# Editing a helical minibinder against a Pontibacterium STAS domain

The starting design was a 64-residue minibinder that laid its second helix across a helical face of a STAS domain-containing protein from Pontibacterium. All structures and binding outcomes here came from computation, and none was measured.

Target sequence: MREFNLPESCTVVSVRGLHRQLTELAASQSDVSLNASNVTAIDAASLQTLTAFIIAQNQSGKKTIWTGCSATFTDAVSLLGLKEQLGLL

Starting binder: MVKYLKELYDQHKDDPDLLELLLEVNWVLAQTKEDKKIVREFVKKLEKKDPSAVKDVKKLIAAS

Co-folded model of the target and the binder:
């Protein structure tokens, strides 16, 4: 299982880098653990990018789990209504 | 899910490469025919302004 730690700031300014890293993880065809414990800023573009990654992983039969979520991350997920799609119910 | 696409598109009108990335992401997010139609409408909108920017998202949609 590959581990991925989300950076402290996950916003539109950095979303290209986030997308590139997630695309490389998907190409490895591995189960992935995601850690959002350090996230202090996140926006809709980054959350959409994460959600698309998890959908693609599920379609490939790959497992994705969350090992940690900051309050900032959890609040943003709830505000955008993405709890179920991200597997955070 | 694609309901935020209009806001994000309007906020980033000056960055066609970012818009293309957002369209690819929202194509994957689109789970219904209606959501897919919305994404296609924004792809056409970007194509009118910058035809070269949509090449990759058009390939993704065609492969679906």
């Amino acid at each position: 299982m590959r581990e991925f730690n989300l950076p402290e700031s996950c916003t539109v300014v950095s979303v290209r880098g986030l997308h590139r890293q997630l695309t490389e993880l998907a190409a490895s065809q591995s189960d992935v653990s995601l850690n959002a414990s350090n996230v202090t800023a996140i926006d809709a573009a980054s959350l959409q990018t994460l959600t698309a990654f998890i959908i693609a992983q599920n379609q490939s039969g790959k497992k994705t789990i969350w090992t940690g979520c900051s309050a900032t991350f959890t609040d943003a997920v709830s505000l955008l209504g993405l709890k179920e799609q991200l597997g955070l119910l | 899910m694609v309901k935020y696409l209009k806001e994000l598109y309007d906020q980033h009108k000056d960055d066609p490469d970012l818009l293309e990335l957002l369209l690819e992401v929202n194509w994957v997010l689109a789970q219904t025919k209606e959501d897919k139609k919305i994404v296609r409408e924004f792809v056409k909108k970007l194509e009118k302004k910058d035809p070269s920017a949509v090449k990759d998202v058009k390939k993704l949609i065609a492969a679906s």

Along the binder's helix 2, Leu18 rested on target Val12, Leu21 on Arg16 and His19, and Val25 on Gln48 and Thr49. Further on, binder Val28 met Ala52 and Ile55, while Leu29 met Gln48, Thr51 and Ala52. Binder Asn26 hydrogen-bonded to Gln48, and Asp15 formed a salt bridge with Arg16. At the edges, binder Met1, Tyr4 and His12 touched target Leu82, Leu80 and Val12, respectively.

Each candidate made one edit to the binder and was compared with the reference, meaning the best design so far.

## The contact face of helix 2

Predicted affinity after editing leucine 21 to tryptophan was reduced. Leucine had lain against target Arg16 and His19, and the indole may have been too bulky there. The candidate had no reliable pose to confirm this.

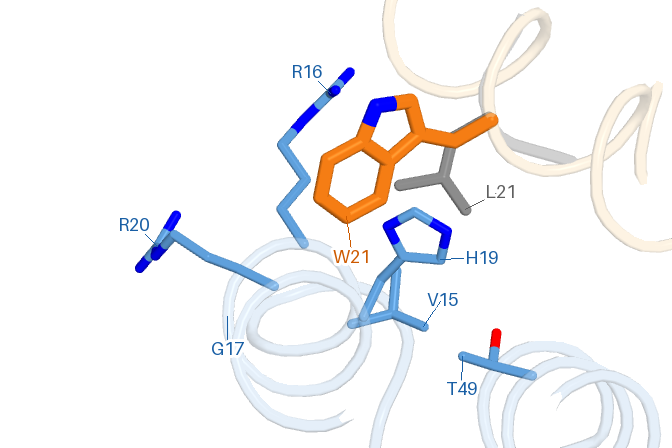
Leucine 21 to tryptophan, overlaid on the earlier pose near Arg16 and His19, with the old side chain gray, the new one orange and target residues blue. These views use one predicted model apiece and draw its polar contacts as dashes; the text goes by what most predictions agree on, which may be fewer bonds.

The modeled complex suggested that valine 25 to asparagine greatly loosened binding. Valine had sat against target Gln48 and Thr49, whereas this candidate could not be placed with confidence. Burying a polar amide mid-interface was probably costly.

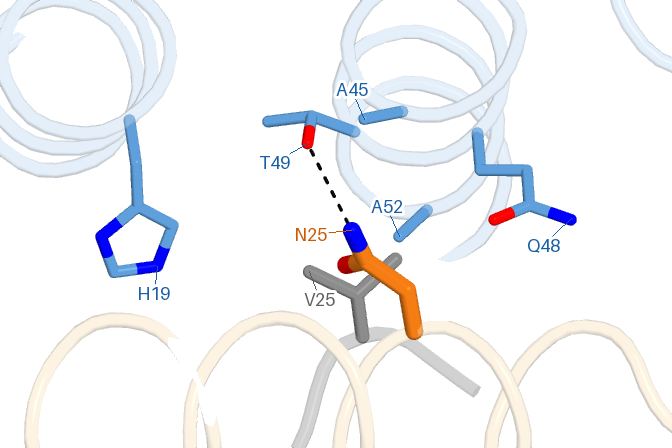
Valine 25 to asparagine, near target Gln48 and Thr49.

When it came to leucine 21 to glutamate, predicted binding got worse. A carboxylate might in principle pair with target Arg16, but no dependable pose emerged. The cost of stripping water from the charge may have outweighed any attraction.

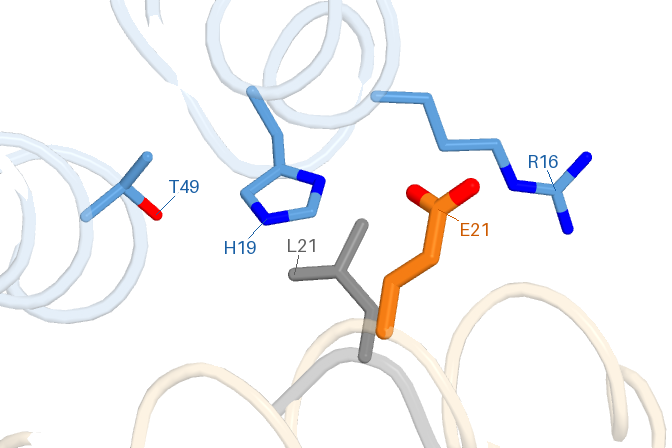
Leucine 21 to glutamate, near target Arg16 and His19.

Computed affinity after leucine 29 to glutamine fell. The pose was uncertain, but a polar tip was plausibly a poor substitute for leucine's packing against target Gln48, Thr51 and Ala52.

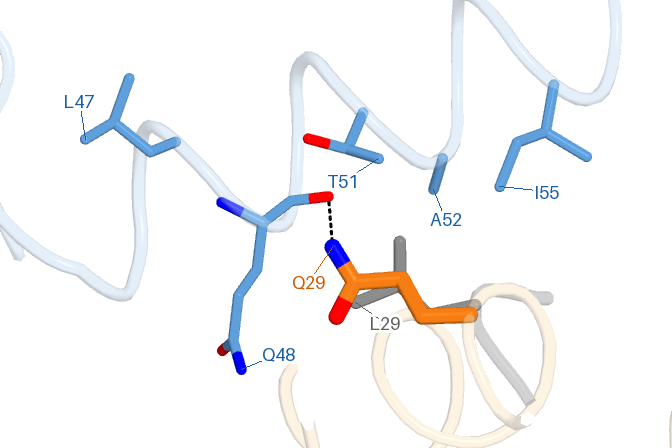
Leucine 29 to glutamine, near target Gln48, Thr51 and Ala52.

## Helix 1 and the flanks of the helix 2 patch

The model suggested that leucine 8 to isoleucine loosened binding. From helix 1, leucine had only grazed target Ala45 and Gln48, and isoleucine kept no consistent contact. Branching closer to the backbone may have shortened an already marginal reach.

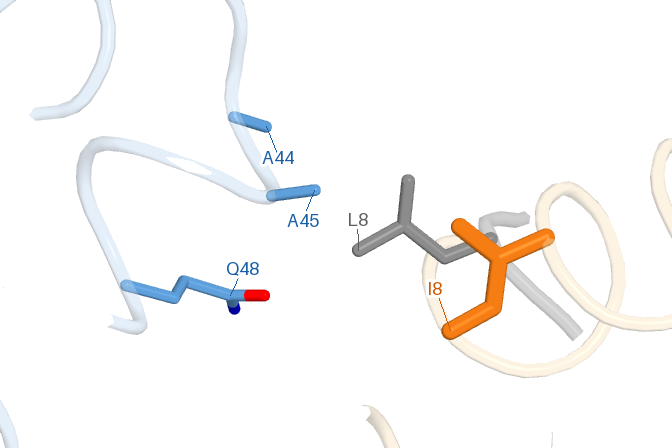
Leucine 8 to isoleucine, near target Ala45 and Gln48.

With leucine 29 to proline, expected binding got worse. Proline kept target Thr51 but lost Gln48 and Ala52, and it may also have strained the helix. New contacts from binder Met1's backbone to Gln48 and from Leu21 to Val15 apparently did not compensate.

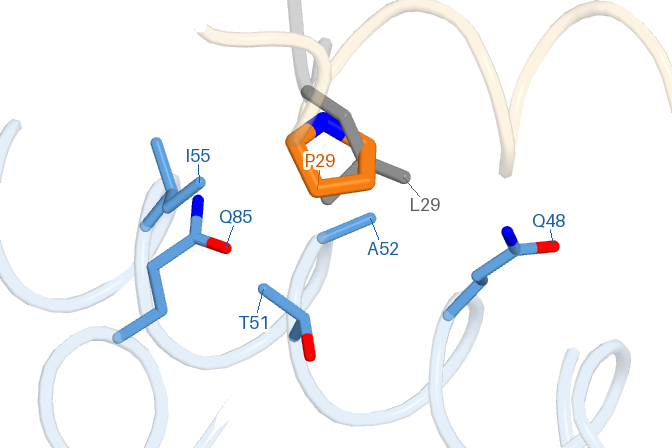
Leucine 29 to proline, near target Gln48, Thr51 and Ala52.

Predicted affinity after leucine 18 to tryptophan dropped sharply. Leucine had nestled against target Val12, where a large rigid ring perhaps could not fit, although the candidate's placement was too uncertain to tell.

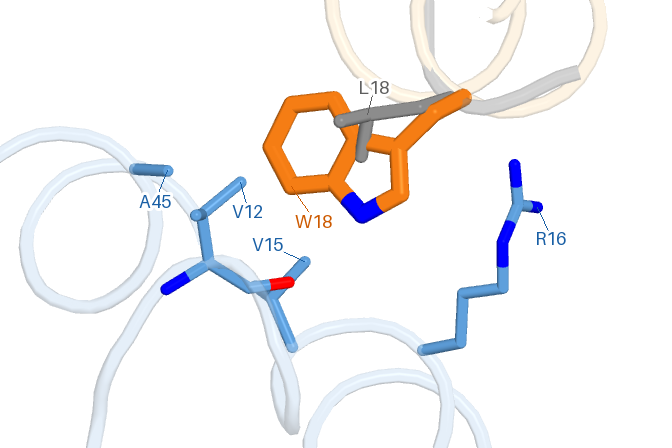
Leucine 18 to tryptophan, overlaid on the earlier pose near target Val12, Val15 and Arg16.

Modeling indicated that leucine 18 to glutamate weakened binding. No trustworthy pose resulted. Even with target Arg16 nearby, a charge was presumably a poor partner for nonpolar Val12.

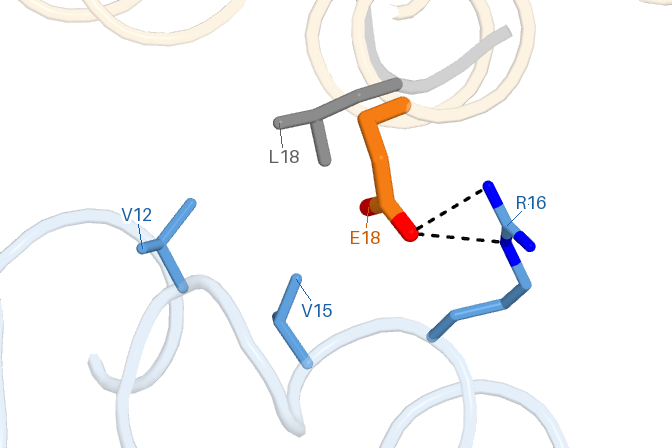
Leucine 18 to glutamate, near target Val12 and Arg16.

As for leucine 29 to phenylalanine, computed binding got worse. The pose was unresolved, but since the ring was still hydrophobic, shape seemed to matter against target Gln48, Thr51 and Ala52.

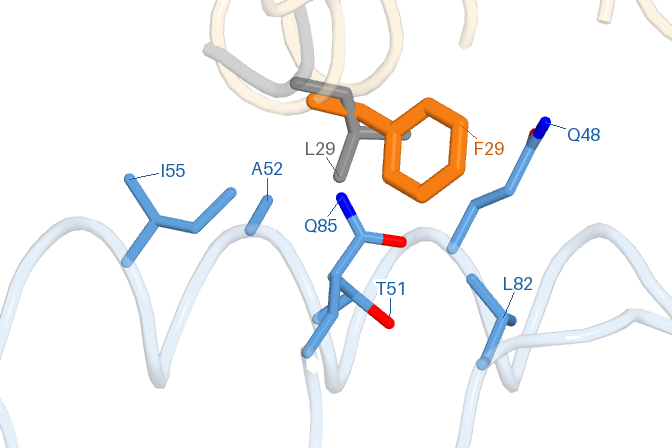
Leucine 29 to phenylalanine, near target Gln48, Thr51 and Ala52.

Predicted affinity after leucine 8 to tyrosine improved greatly. Where leucine had hardly reached, tyrosine packed on target Ala45 and hydrogen-bonded to both Gln48 and the Ala45 backbone. Its length and hydroxyl likely supplied what leucine and isoleucine lacked. Binder Tyr4 also moved from Leu80 to Ala44, and Met1's backbone bonded to Gln48. This candidate became the reference.

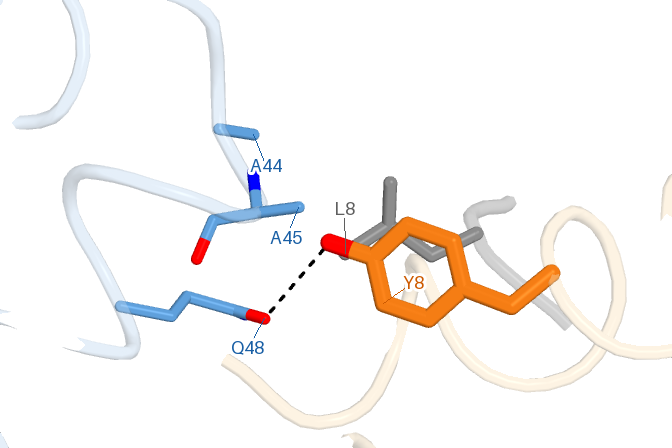
Leucine 8 to tyrosine, near target Ala44, Ala45 and Gln48.

The modeled complex suggested that leucine 18 to isoleucine loosened binding relative to the new reference. The side chain traded target Val12 for Arg16, while binder Leu22 picked up Ala45. Since tryptophan and glutamate had also scored below leucine, its particular fit against Val12 appeared to matter.

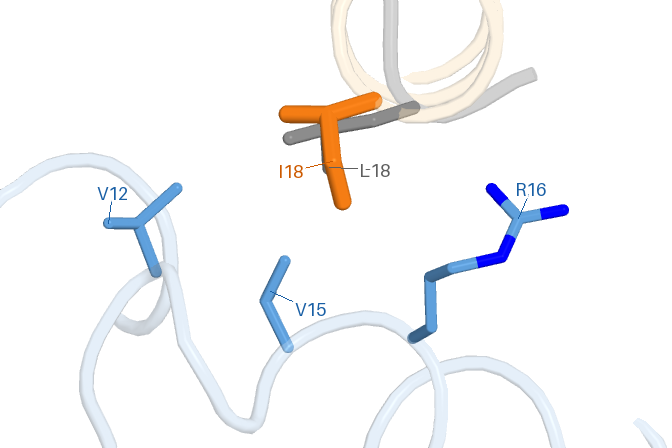
Leucine 18 to isoleucine, near target Val12 and Arg16.

## Helix 2 against Ala52 and His19

When it came to valine 28 to tryptophan, predicted binding got better. Tryptophan kept valine's contacts with target Ala52 and Ile55 and extended to Ala56. The small alanines probably left room for a broad ring. Although binder Met1 lost its hold on Gln48 and Leu82, Trp28 joined Tyr8 in the reference.

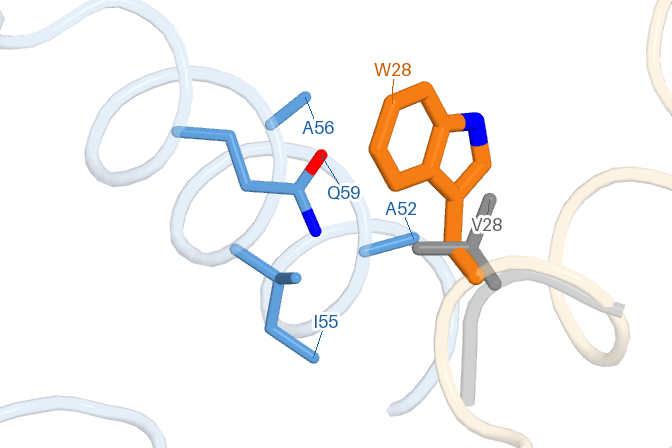
Valine 28 to tryptophan, near target Ala52, Ile55 and Ala56.

Computed affinity after tryptophan 28 to proline was essentially unchanged. Proline touched only target Ala52, but binder Met1 returned to Gln48 and Leu82, possibly offsetting the loss. A large ring was therefore not the only workable option, though the reference kept tryptophan.

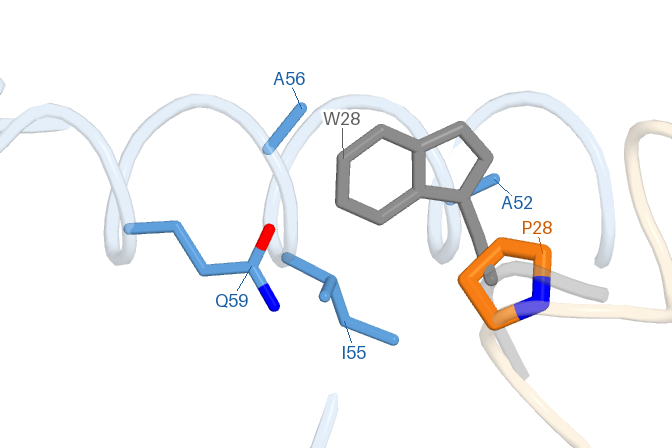
Tryptophan 28 to proline, near target Ala52, Ile55 and Ala56.

The model suggested that tryptophan 28 to aspartate loosened binding. Aspartate merely brushed target Ala52, and binder Val25 lost Thr49. Met1 again recovered its contacts and Tyr4 regained Leu80, so the difference from proline may have lain in putting a charge beside a nonpolar patch.

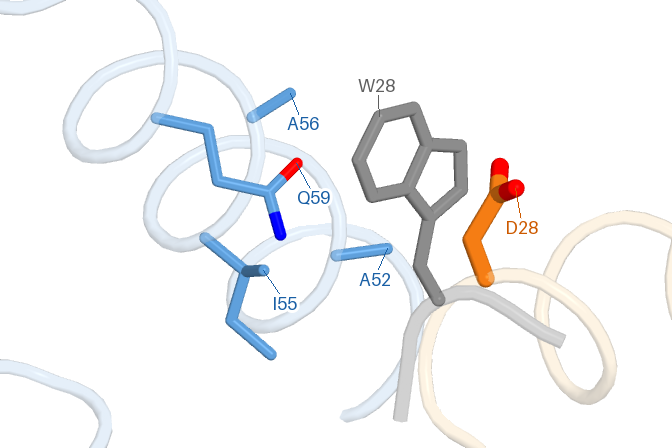
Tryptophan 28 to aspartate, near target Ala52, Ile55 and Ala56.

With leucine 29 to threonine, expected binding got much worse. The shorter side chain retained target Thr51 and Ala52 but missed Gln48. Binder Tyr8 also stopped packing on Gln48 and His12 left Val12, hinting that leucine had helped seat the wider interface.

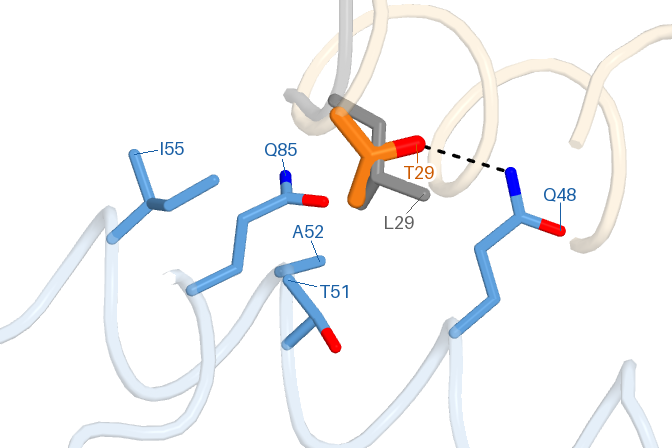
Leucine 29 to threonine, near target Gln48, Thr51 and Ala52.

Predicted affinity after leucine 29 to lysine was greatly reduced, and no credible pose remained. A flexible, charged chain presumably could not replace leucine against target Gln48, Thr51 and Ala52. Like the other replacements here, it lacked leucine's combination of size, shape and nonpolar surface.

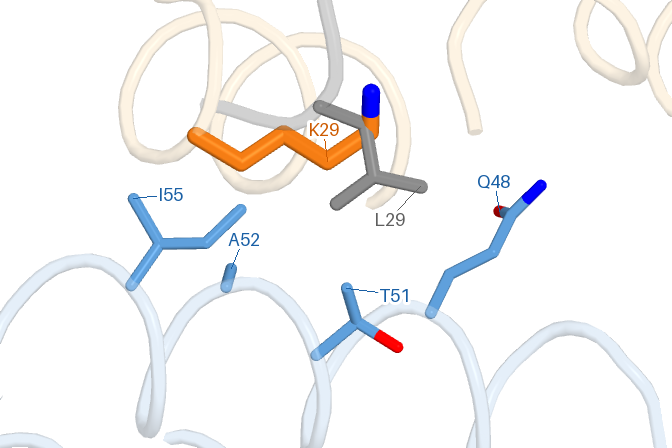
Leucine 29 to lysine, near target Gln48, Thr51 and Ala52.

The modeled complex suggested that leucine 21 to threonine tightened binding. Threonine kept target Arg16 and His19, while binder Asp17 and Leu18 gained packing on Arg16 and Glu24 hydrogen-bonded to His19. In exchange, the Asp15 salt bridge disappeared, as did Tyr8's packing on Gln48 and its bond to the Ala45 backbone. A small, neutral residue may have let its neighbors approach in a way that tryptophan and glutamate, tried on the starting design, did not. This edit was kept.

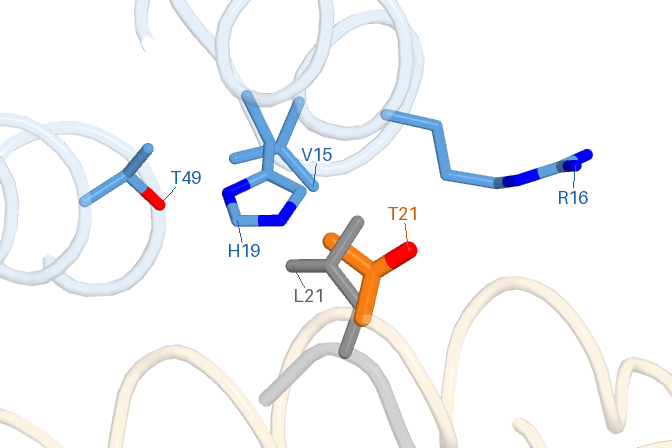
Leucine 21 to threonine, near target Arg16 and His19.

## The assembled interface

The best design overall carried leucine 8 to tyrosine, valine 28 to tryptophan and leucine 21 to threonine. It was predicted to bind far better than the start, with a confidently modeled interface.

Final binder: MVKYLKEYYDQHKDDPDLLETLLEVNWWLAQTKEDKKIVREFVKKLEKKDPSAVKDVKKLIAAS

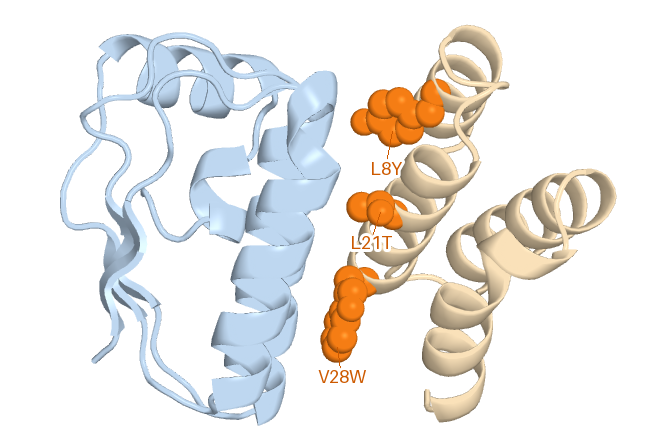
The whole final complex, with the target pale blue, the binder pale orange and the side chains that differ from the start as orange spheres.

The predictions favored a nonpolar stripe along binder helix 2: Leu18 on target Val12, Val25 on Gln48 and Thr49, and Leu29 on Gln48, Thr51 and Ala52. Every replacement tried at these positions lowered predicted binding, including hydrophobic ones at 18 and 29, although only asparagine was tried at 25.

Around that stripe, they favored tyrosine at binder position 8, long enough to pack on target Ala45 and hydrogen-bond to Gln48. Position 21 did best with small, neutral threonine against Arg16 and His19, with Glu24 bonding to His19 alongside. Position 28 suited nonpolar side chains, with tryptophan covering Ala52 and Ala56 in the final design and proline faring about as well when tried.

They argued against tryptophan at 18 or 21, isoleucine at 8 or 18, polar residues at 25 or 29, and the charges tried at 18, 21, 28 and 29, even where target Arg16 seemed to offer a partner.